The starting design was a small helical binder of 63 residues, modelled against a metalloregulator ArsR/SmtB family transcription factor from Paracoccaceae.

Target sequence: MTANVPSSAPQGAFDPSGQGEALGRAVALLRALGHEGRLEILCNLIGGERNVSDLTQAVGTSQPAVSQQLMRLRAEGLVKSRRQGKMILYSIAQSEVVQIVSALRDAYCPTENGAC

Starting binder: SPSLYISKEEFDEFFKYLKENPEYLDEISVENLIESAKNAYGEDSEEYKEMVKEIEEAYKKVQ

Structure prediction before any mutation:
């Protein structure tokens, strides 16, 4: 948040504060992605919805630990969930997150099955 | 194992979330959640013993 967002915008035609807000949102997203456990879960969601059991097996940690990270990802707006019968299915909430995480996976994990 | 570690503070927040959202509690076996609590609080602590009772009660309500 810049000090001049509300006070400088109405004074003149030139105001870069709109660029500052977009950049701030981009930085916040990158900060949220900067966690190994969260990034690994997001990578495993690129291909579509998964339940917690599948994610746990893919990530190789405990089910409570995966569930706790999914709680954080949902609170941050990066992941959404829906009920399908008795199962909860998780997916990436925003298309730009899919694009960014896919690019990182492609750059650093070039195997055919996407394993890192 | 680092993969099983949730700190006491993280566990408290997580369990509060599970109580408020019981459909997510169903994803976790009672045994796994108790083991996570044991790792977070320490098996010999009074907090762990109290948390086990709360966990068992929460699962009873979901059934």
């Amino acid at each position: 948040m810049t000090a001049n967002v509300p006070s400088s915008a109405p004074q003149g035609a030139f105001d870069p504060s709109g660029q500052g807000e977009a950049l701030g949102r981009a930085v916040a997203l990158l900060r949220a992605l900067g966690h190994e456990g969260r990034l690994e879960i997001l990578c495993n969601l690129i291909g579509g919805e998964r339940n917690v059991s599948d994610l746990t097996q893919a990530v190789g940690t405990s089910q409570p630990a995966v569930s706790q990270q999914l709680m954080r990802l949902r609170a941050e707006g990066l992941v959404k969930s829906r009920r399908q019968g008795k199962m909860i299915l998780y997916s990436i909430a925003q298309s730009e997150v899919v694009q960014i995480v896919s690019a990182l996976r492609d750059a650093y994990c070039p195997t055919e099955n996407g394993a890192c | 194992s680092p993969s099983l570690y949730i700190s006491k503070e993280e566990f408290d927040e997580f369990f509060k979330y599970l109580k408020e959202n019981p459909e997510y509690l169903d994803e976790i076996s009672v045994e796994n959640l108790i083991e996570s609590a044991k790792n977070a609080y320490g098996e010999d602590s009074e907090e762990y013993k109290e948390m086990v009772k709360e966990i068992e009660e929460a699962y009873k309500k979901v059934q």

The binder sat along the target helix running from Q63 to R74. Its I6, F14, I28, N32 and S36 gathered around target P64. Its first helix also supplied a salt bridge from E10 to target R72 and a hydrogen bond from Y17 to target R74. From its second helix, Y24 and E27 reached the target strands bearing S81, I88 and Y90.

None of these binders was made or assayed, so every structure and binding effect here is a prediction. Each variant was built on, and compared with, the best design so far, called the template.

## Variant 1

Changing S to Q at position 3, Y to L at 17 and I to Q at 28 was predicted to weaken binding greatly. No reliable pose emerged. Binder S3 had made no lasting contact, but Y17 had lain against target M71 and bonded to R74, and I28 had covered target P64 and S67. Leucine cannot form that bond, and glutamine is a polar partner for a proline ring, so either could have contributed.

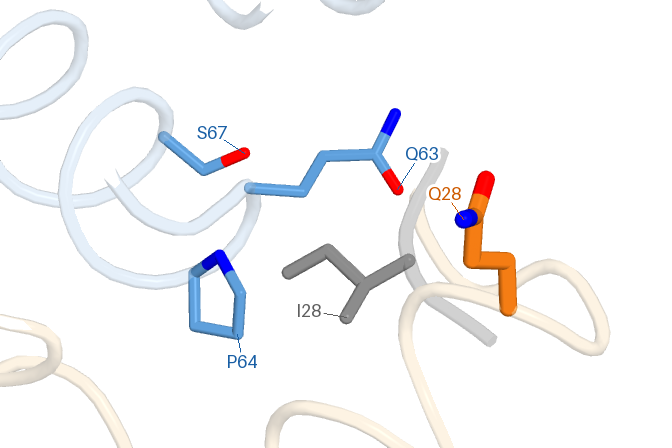
I to Q at 28 near target Q63, P64 and S67, overlaid on the template's pose, with the old side chain gray, the new one orange and target residues blue. The close-ups each come from a single predicted structure, whose polar contacts are dashed; the text follows the consensus of the predictions, so the two can differ.

## Variant 2

Y to M at position 17, E to V at 27 and I to Q at 28 gave a far poorer predicted binder, with no dependable placement. Binder E27 had rested against target V52, I88 and Y90 and hydrogen-bonded to Y90. Valine lacks both its reach and its carboxylate, though the accompanying edits prevented assigning blame.

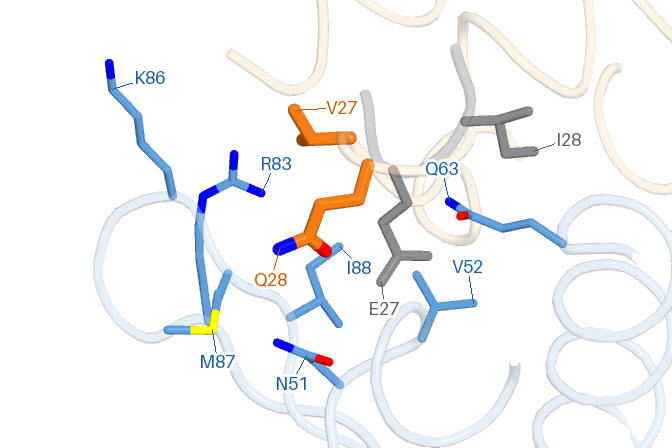
E to V at 27 and I to Q at 28, with target V52, Q63, R83 and I88.

## Variant 3

With E to R at position 10 and E to H at 23, the design came out far behind in the prediction. Its pose was uncertain. Arginine put a positive charge where binder E10 had paired with target R72, plausibly turning attraction into repulsion. Binder E23 had touched target I88, and its replacement may also have mattered.

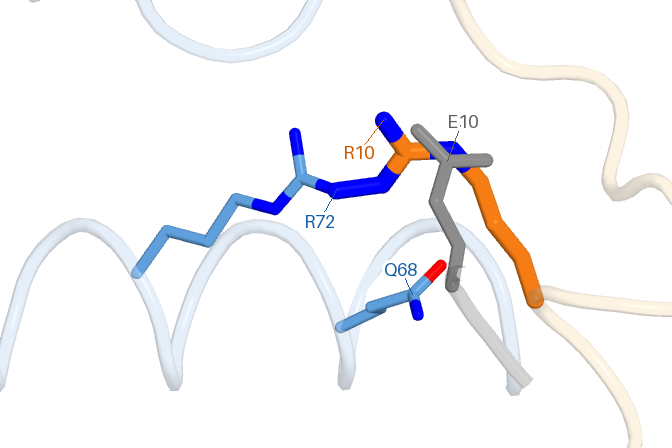
E to R at 10, with target Q68 and R72.

## Variant 4

E to H at position 13, Y to K at 24 and E to R at 27 were predicted to impair binding severely. The complex could not be modelled with confidence. Binder E13 had leaned on target M71, while Y24 had hydrogen-bonded to target R74 and S81. The new lysine and arginine probably suited this region badly, since the target already carried positive charges at R74 and R83.

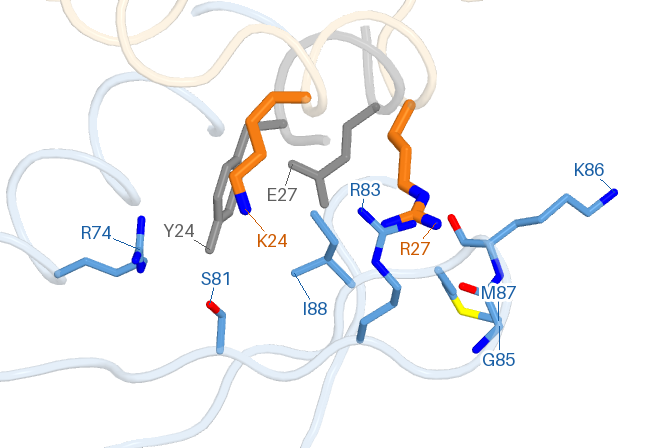
Y to K at 24 and E to R at 27, overlaid on the template's pose near target R74, S81, R83 and I88.

## Variant 5

I to M at both positions 6 and 28 made a better predicted binder. Binder M6 kept target P64 and Q68 but left A65, and M28 kept P64 but left S67. Binder E27 gained a hydrogen bond to target S67 while losing its backbone bond to Q63. Packing of binder E23 on target I88, and of binder Y24 on target Y90, also lapsed.

Unbranched, flexible methionine may have fitted the proline more comfortably and let E27 reach S67, but the contacts did not clearly explain the gain. Both edits entered the template.

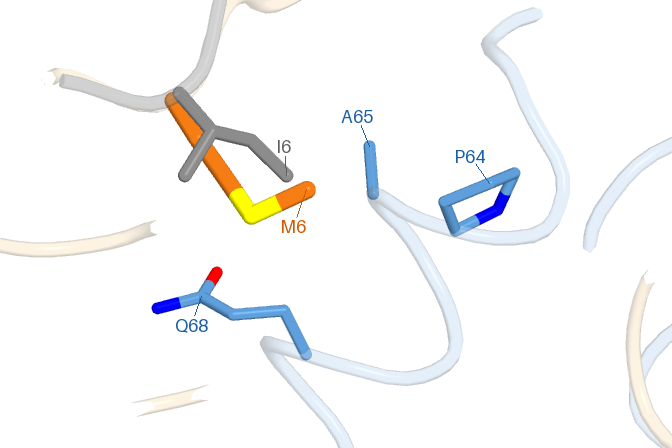
I to M at 6, with target P64, A65 and Q68.

## Variant 6

Predicted binding was greatly weakened by Y to L at position 24 with S to V at 36. Binder Y24 had bonded to target R74 and S81 and lain against I88, whereas L24 only grazed M71 and R74. Binder E27 also lost its bond to target S67 and its packing on Y90. Binder V36 kept target P64 and added Q68, so the missing tyrosine ring and hydroxyl seemed the likelier cause.

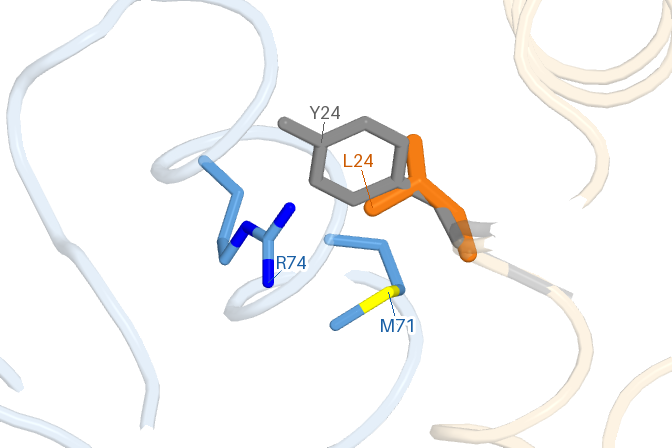
Y to L at 24 near target M71 and R74, with the old binder overlaid on the new pose.

## Variant 7

S to T at position 3, E to A at 10 and F to M at 14 left the design far behind in the prediction, without a credible pose. Alanine could not maintain the salt bridge to target R72. Binder F14 had spread across target P64, S67 and Q68, a surface that methionine may cover less well than a flat ring.

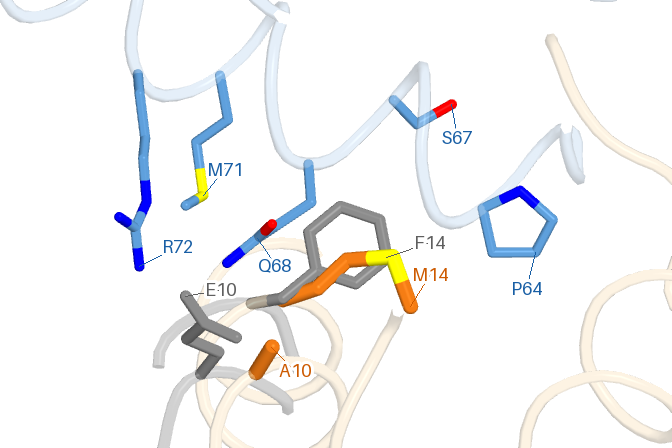
F to M at 14 and E to A at 10, with target P64, S67, Q68, M71 and R72.

## Variant 8

A much poorer predicted binder resulted from M to Y at position 6, M to D at 28 and S to D at 36. No trustworthy pose was found. All the replaced residues had touched target P64. Burying aspartates against that nonpolar ring would probably be costly, and tyrosine may have been too bulky.

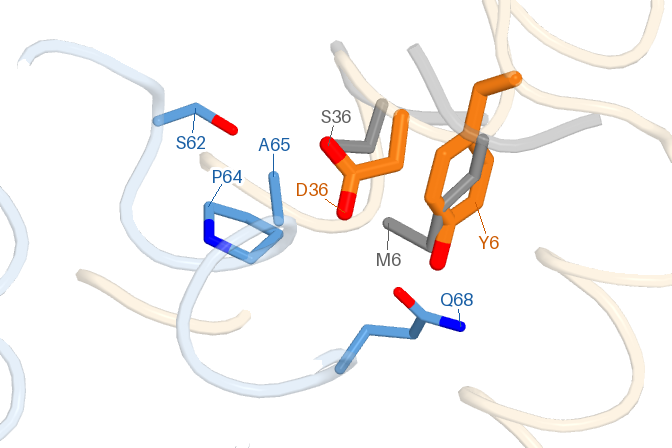
M to Y at 6 and S to D at 36, overlaid on the template's pose near target S62, P64, A65 and Q68.

## Variant 9

M to L at position 6, Y to F at 17 and M back to I at 28 were predicted to impair binding sharply. Binder L6 kept only target Q68, and I28 touched S67 instead, so both had left P64. Binder F17 stayed on target M71 but had no hydroxyl for R74. The lost proline packing suggested that shape mattered here as well as hydrophobicity.

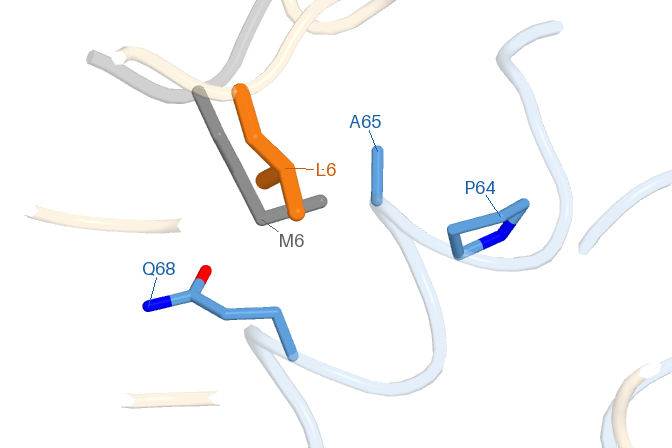
M to L at 6, with target P64, A65 and Q68.

## Variant 10

Y to H at position 17, N to D at 32 and E to K at 50 were together predicted to strengthen binding. Binder H17 remained against target M71 without the bond to R74, which therefore appeared dispensable. Binder D32 lay on target P64 as the asparagine had, and position 50 had no lasting target contact before or after. These contacts did not account for the gain. All three edits were carried into the template.

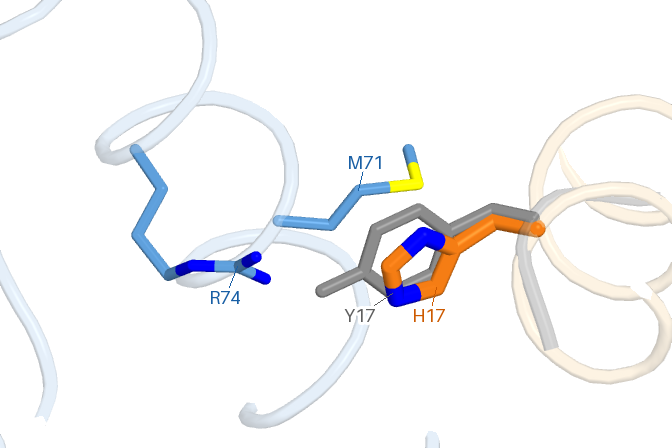
Y to H at 17, with target M71 and R74.

## Variant 11

The combination of L to S at position 4 and H to S at 17 came out far behind in the prediction. In the template, binder L4 had nestled against target G37, T61 and Q69, but serine reached only T61. Binder S17 still touched target M71, as F14 and Y24 now did, while E13 lost it. Binder E27 regained its backbone bond to target Q63. The smaller side chains probably left the interface less well filled.

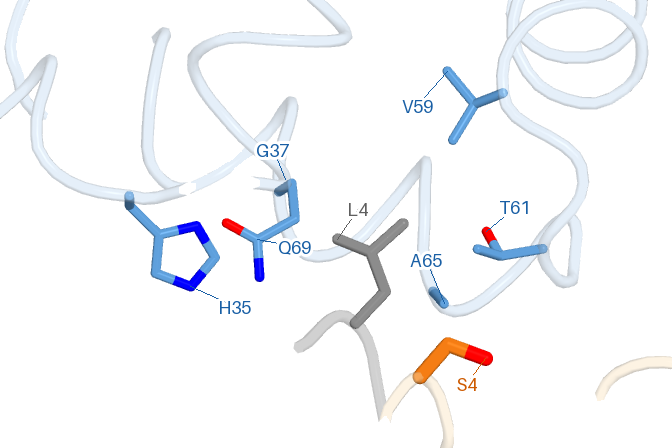
L to S at 4, with target H35, G37, T61 and Q69.

## Variant 12

E to H at position 10 and E to M at 27 were predicted to weaken binding drastically, and the binder's placement became uncertain. The edits removed the carboxylates that had paired with target R72 and bonded to target S67 and Y90. Methionine offered similar length, but was a poor substitute for accepting hydrogen bonds.

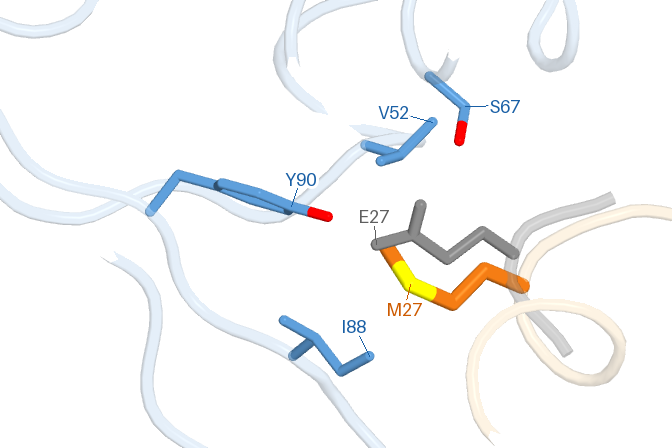
E to M at 27, overlaid on the template's pose near target V52, S67, I88 and Y90.

## Variant 13

E to W at position 23 with E to V at 27 produced a far poorer predicted binder. Again there was no convincing pose. Binder E23 had only brushed target R83 and I88, so losing E27's bonds to target S67 and Y90 was the more evident cost, although tryptophan could have added crowding.

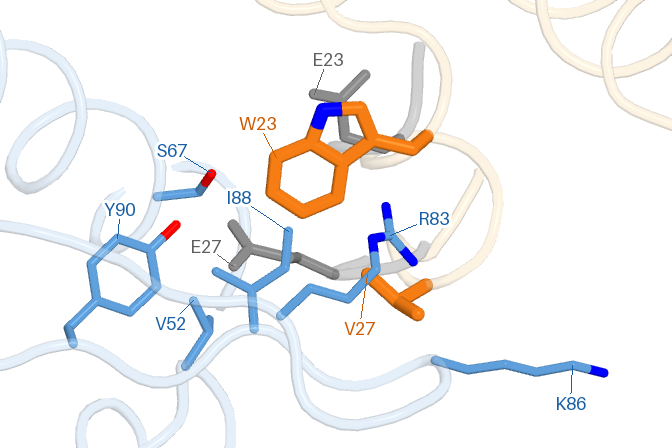
E to V at 27 and E to W at 23, overlaid on the template's pose near target S67, R83, I88 and Y90.

## Variant 14

L to H at position 4, H to W at 17 and E to H at 27 were predicted to impair binding heavily. The binder shifted. Its H4 traded leucine's packing for a backbone hydrogen bond to target Q69, and its W17 lay on target A75 instead of M71. Binder H27 left target V52, S67 and Y90 for S81, R82 and I88, bonding to S81 while binder Y24 lost that bond. The new contacts apparently did not repay those given up.

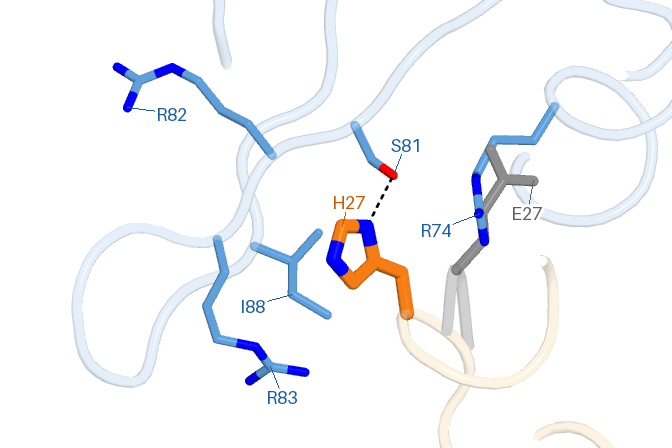
E to H at 27 near target S81, R82 and I88, with the old binder overlaid on the new pose.

## Variant 15

After L to N at position 4, E to Q at 10 and L to F at 33, the design came out behind in the prediction. Binder N4 hydrogen-bonded to target T61 but no longer touched G37 or Q69. Binder Q10 lost the salt bridge to target R72 and merely skimmed Q68, and F33 hardly met target P64, which L33 had covered. Binder D26 gained a salt bridge to target R83, and binder E27 a backbone bond to target Q63, perhaps limiting the damage.

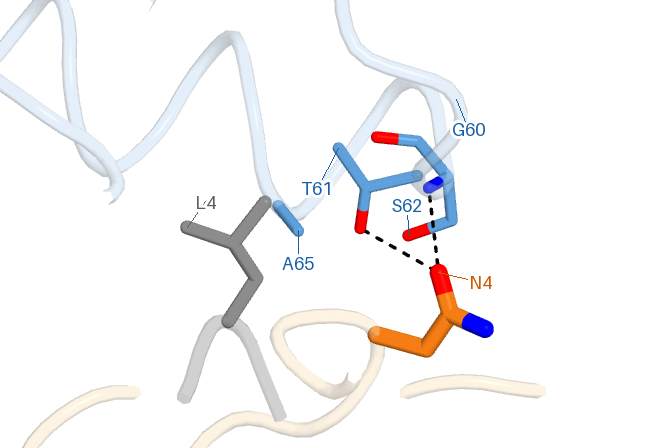
L to N at 4 near target G60, T61, S62 and A65, with the old binder overlaid on the new pose.

## Variant 16

H to W at position 17, E to D at 23 and D to Y at 32 made a much poorer predicted binder, with no reliable pose. Binder E23 had been marginal to the interface, but H17 and D32 had sat directly against target M71 and P64. Larger rings there may have prevented close approach.

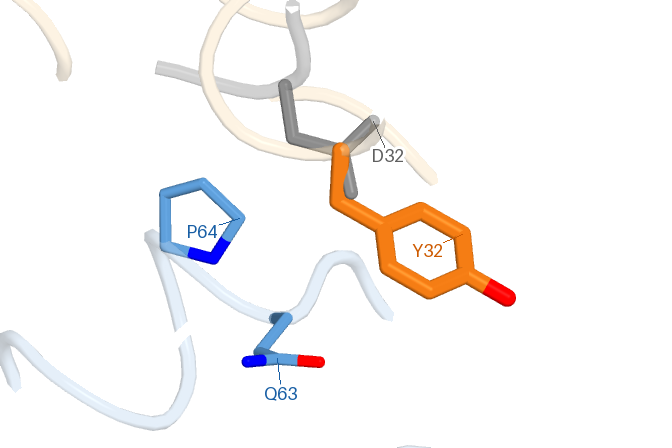
D to Y at 32, with target Q63 and P64.

## What the predictions favored

The best design was variant 10, a far better predicted binder than the start, with a confidently modelled interface. It carried I to M at positions 6 and 28, Y to H at 17, N to D at 32 and E to K at 50.

Final binder: SPSLYMSKEEFDEFFKHLKENPEYLDEMSVEDLIESAKNAYGEDSEEYKKMVKEIEEAYKKVQ

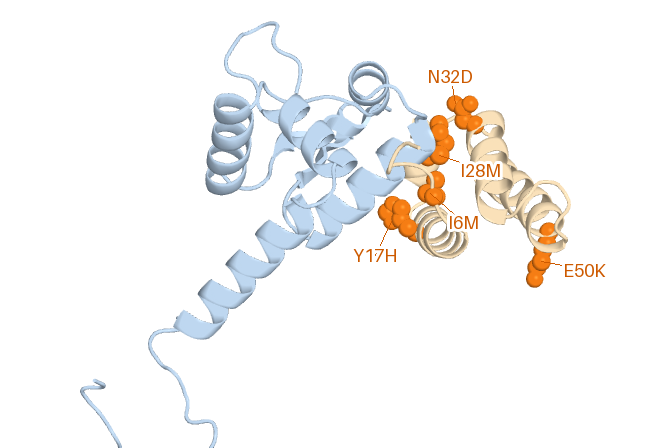
The final complex, with the target pale blue, the binder pale orange and side chains differing from the start as orange spheres.

Because edits always came in groups, preferences at single positions remained inferences. The predictions favored close, mostly nonpolar packing around target P64, from binder M6, F14, M28 and L33, with D32 accommodated alongside. They also favored leucine at binder position 4, against target G37, T61 and Q69, and a modest ring such as histidine at 17, beside binder E13 on target M71.

The favored polar anchors were binder E10 for target R72, binder Y24 for target S81, with its ring against R74 and I88, and binder E27 for target S67 and Y90. Every variant that replaced one of these was a poorer predicted binder. The predictions also argued against positive charges facing the target's arginines, polar side chains at binder positions 4 and 28, and added bulk at 17 or around target P64.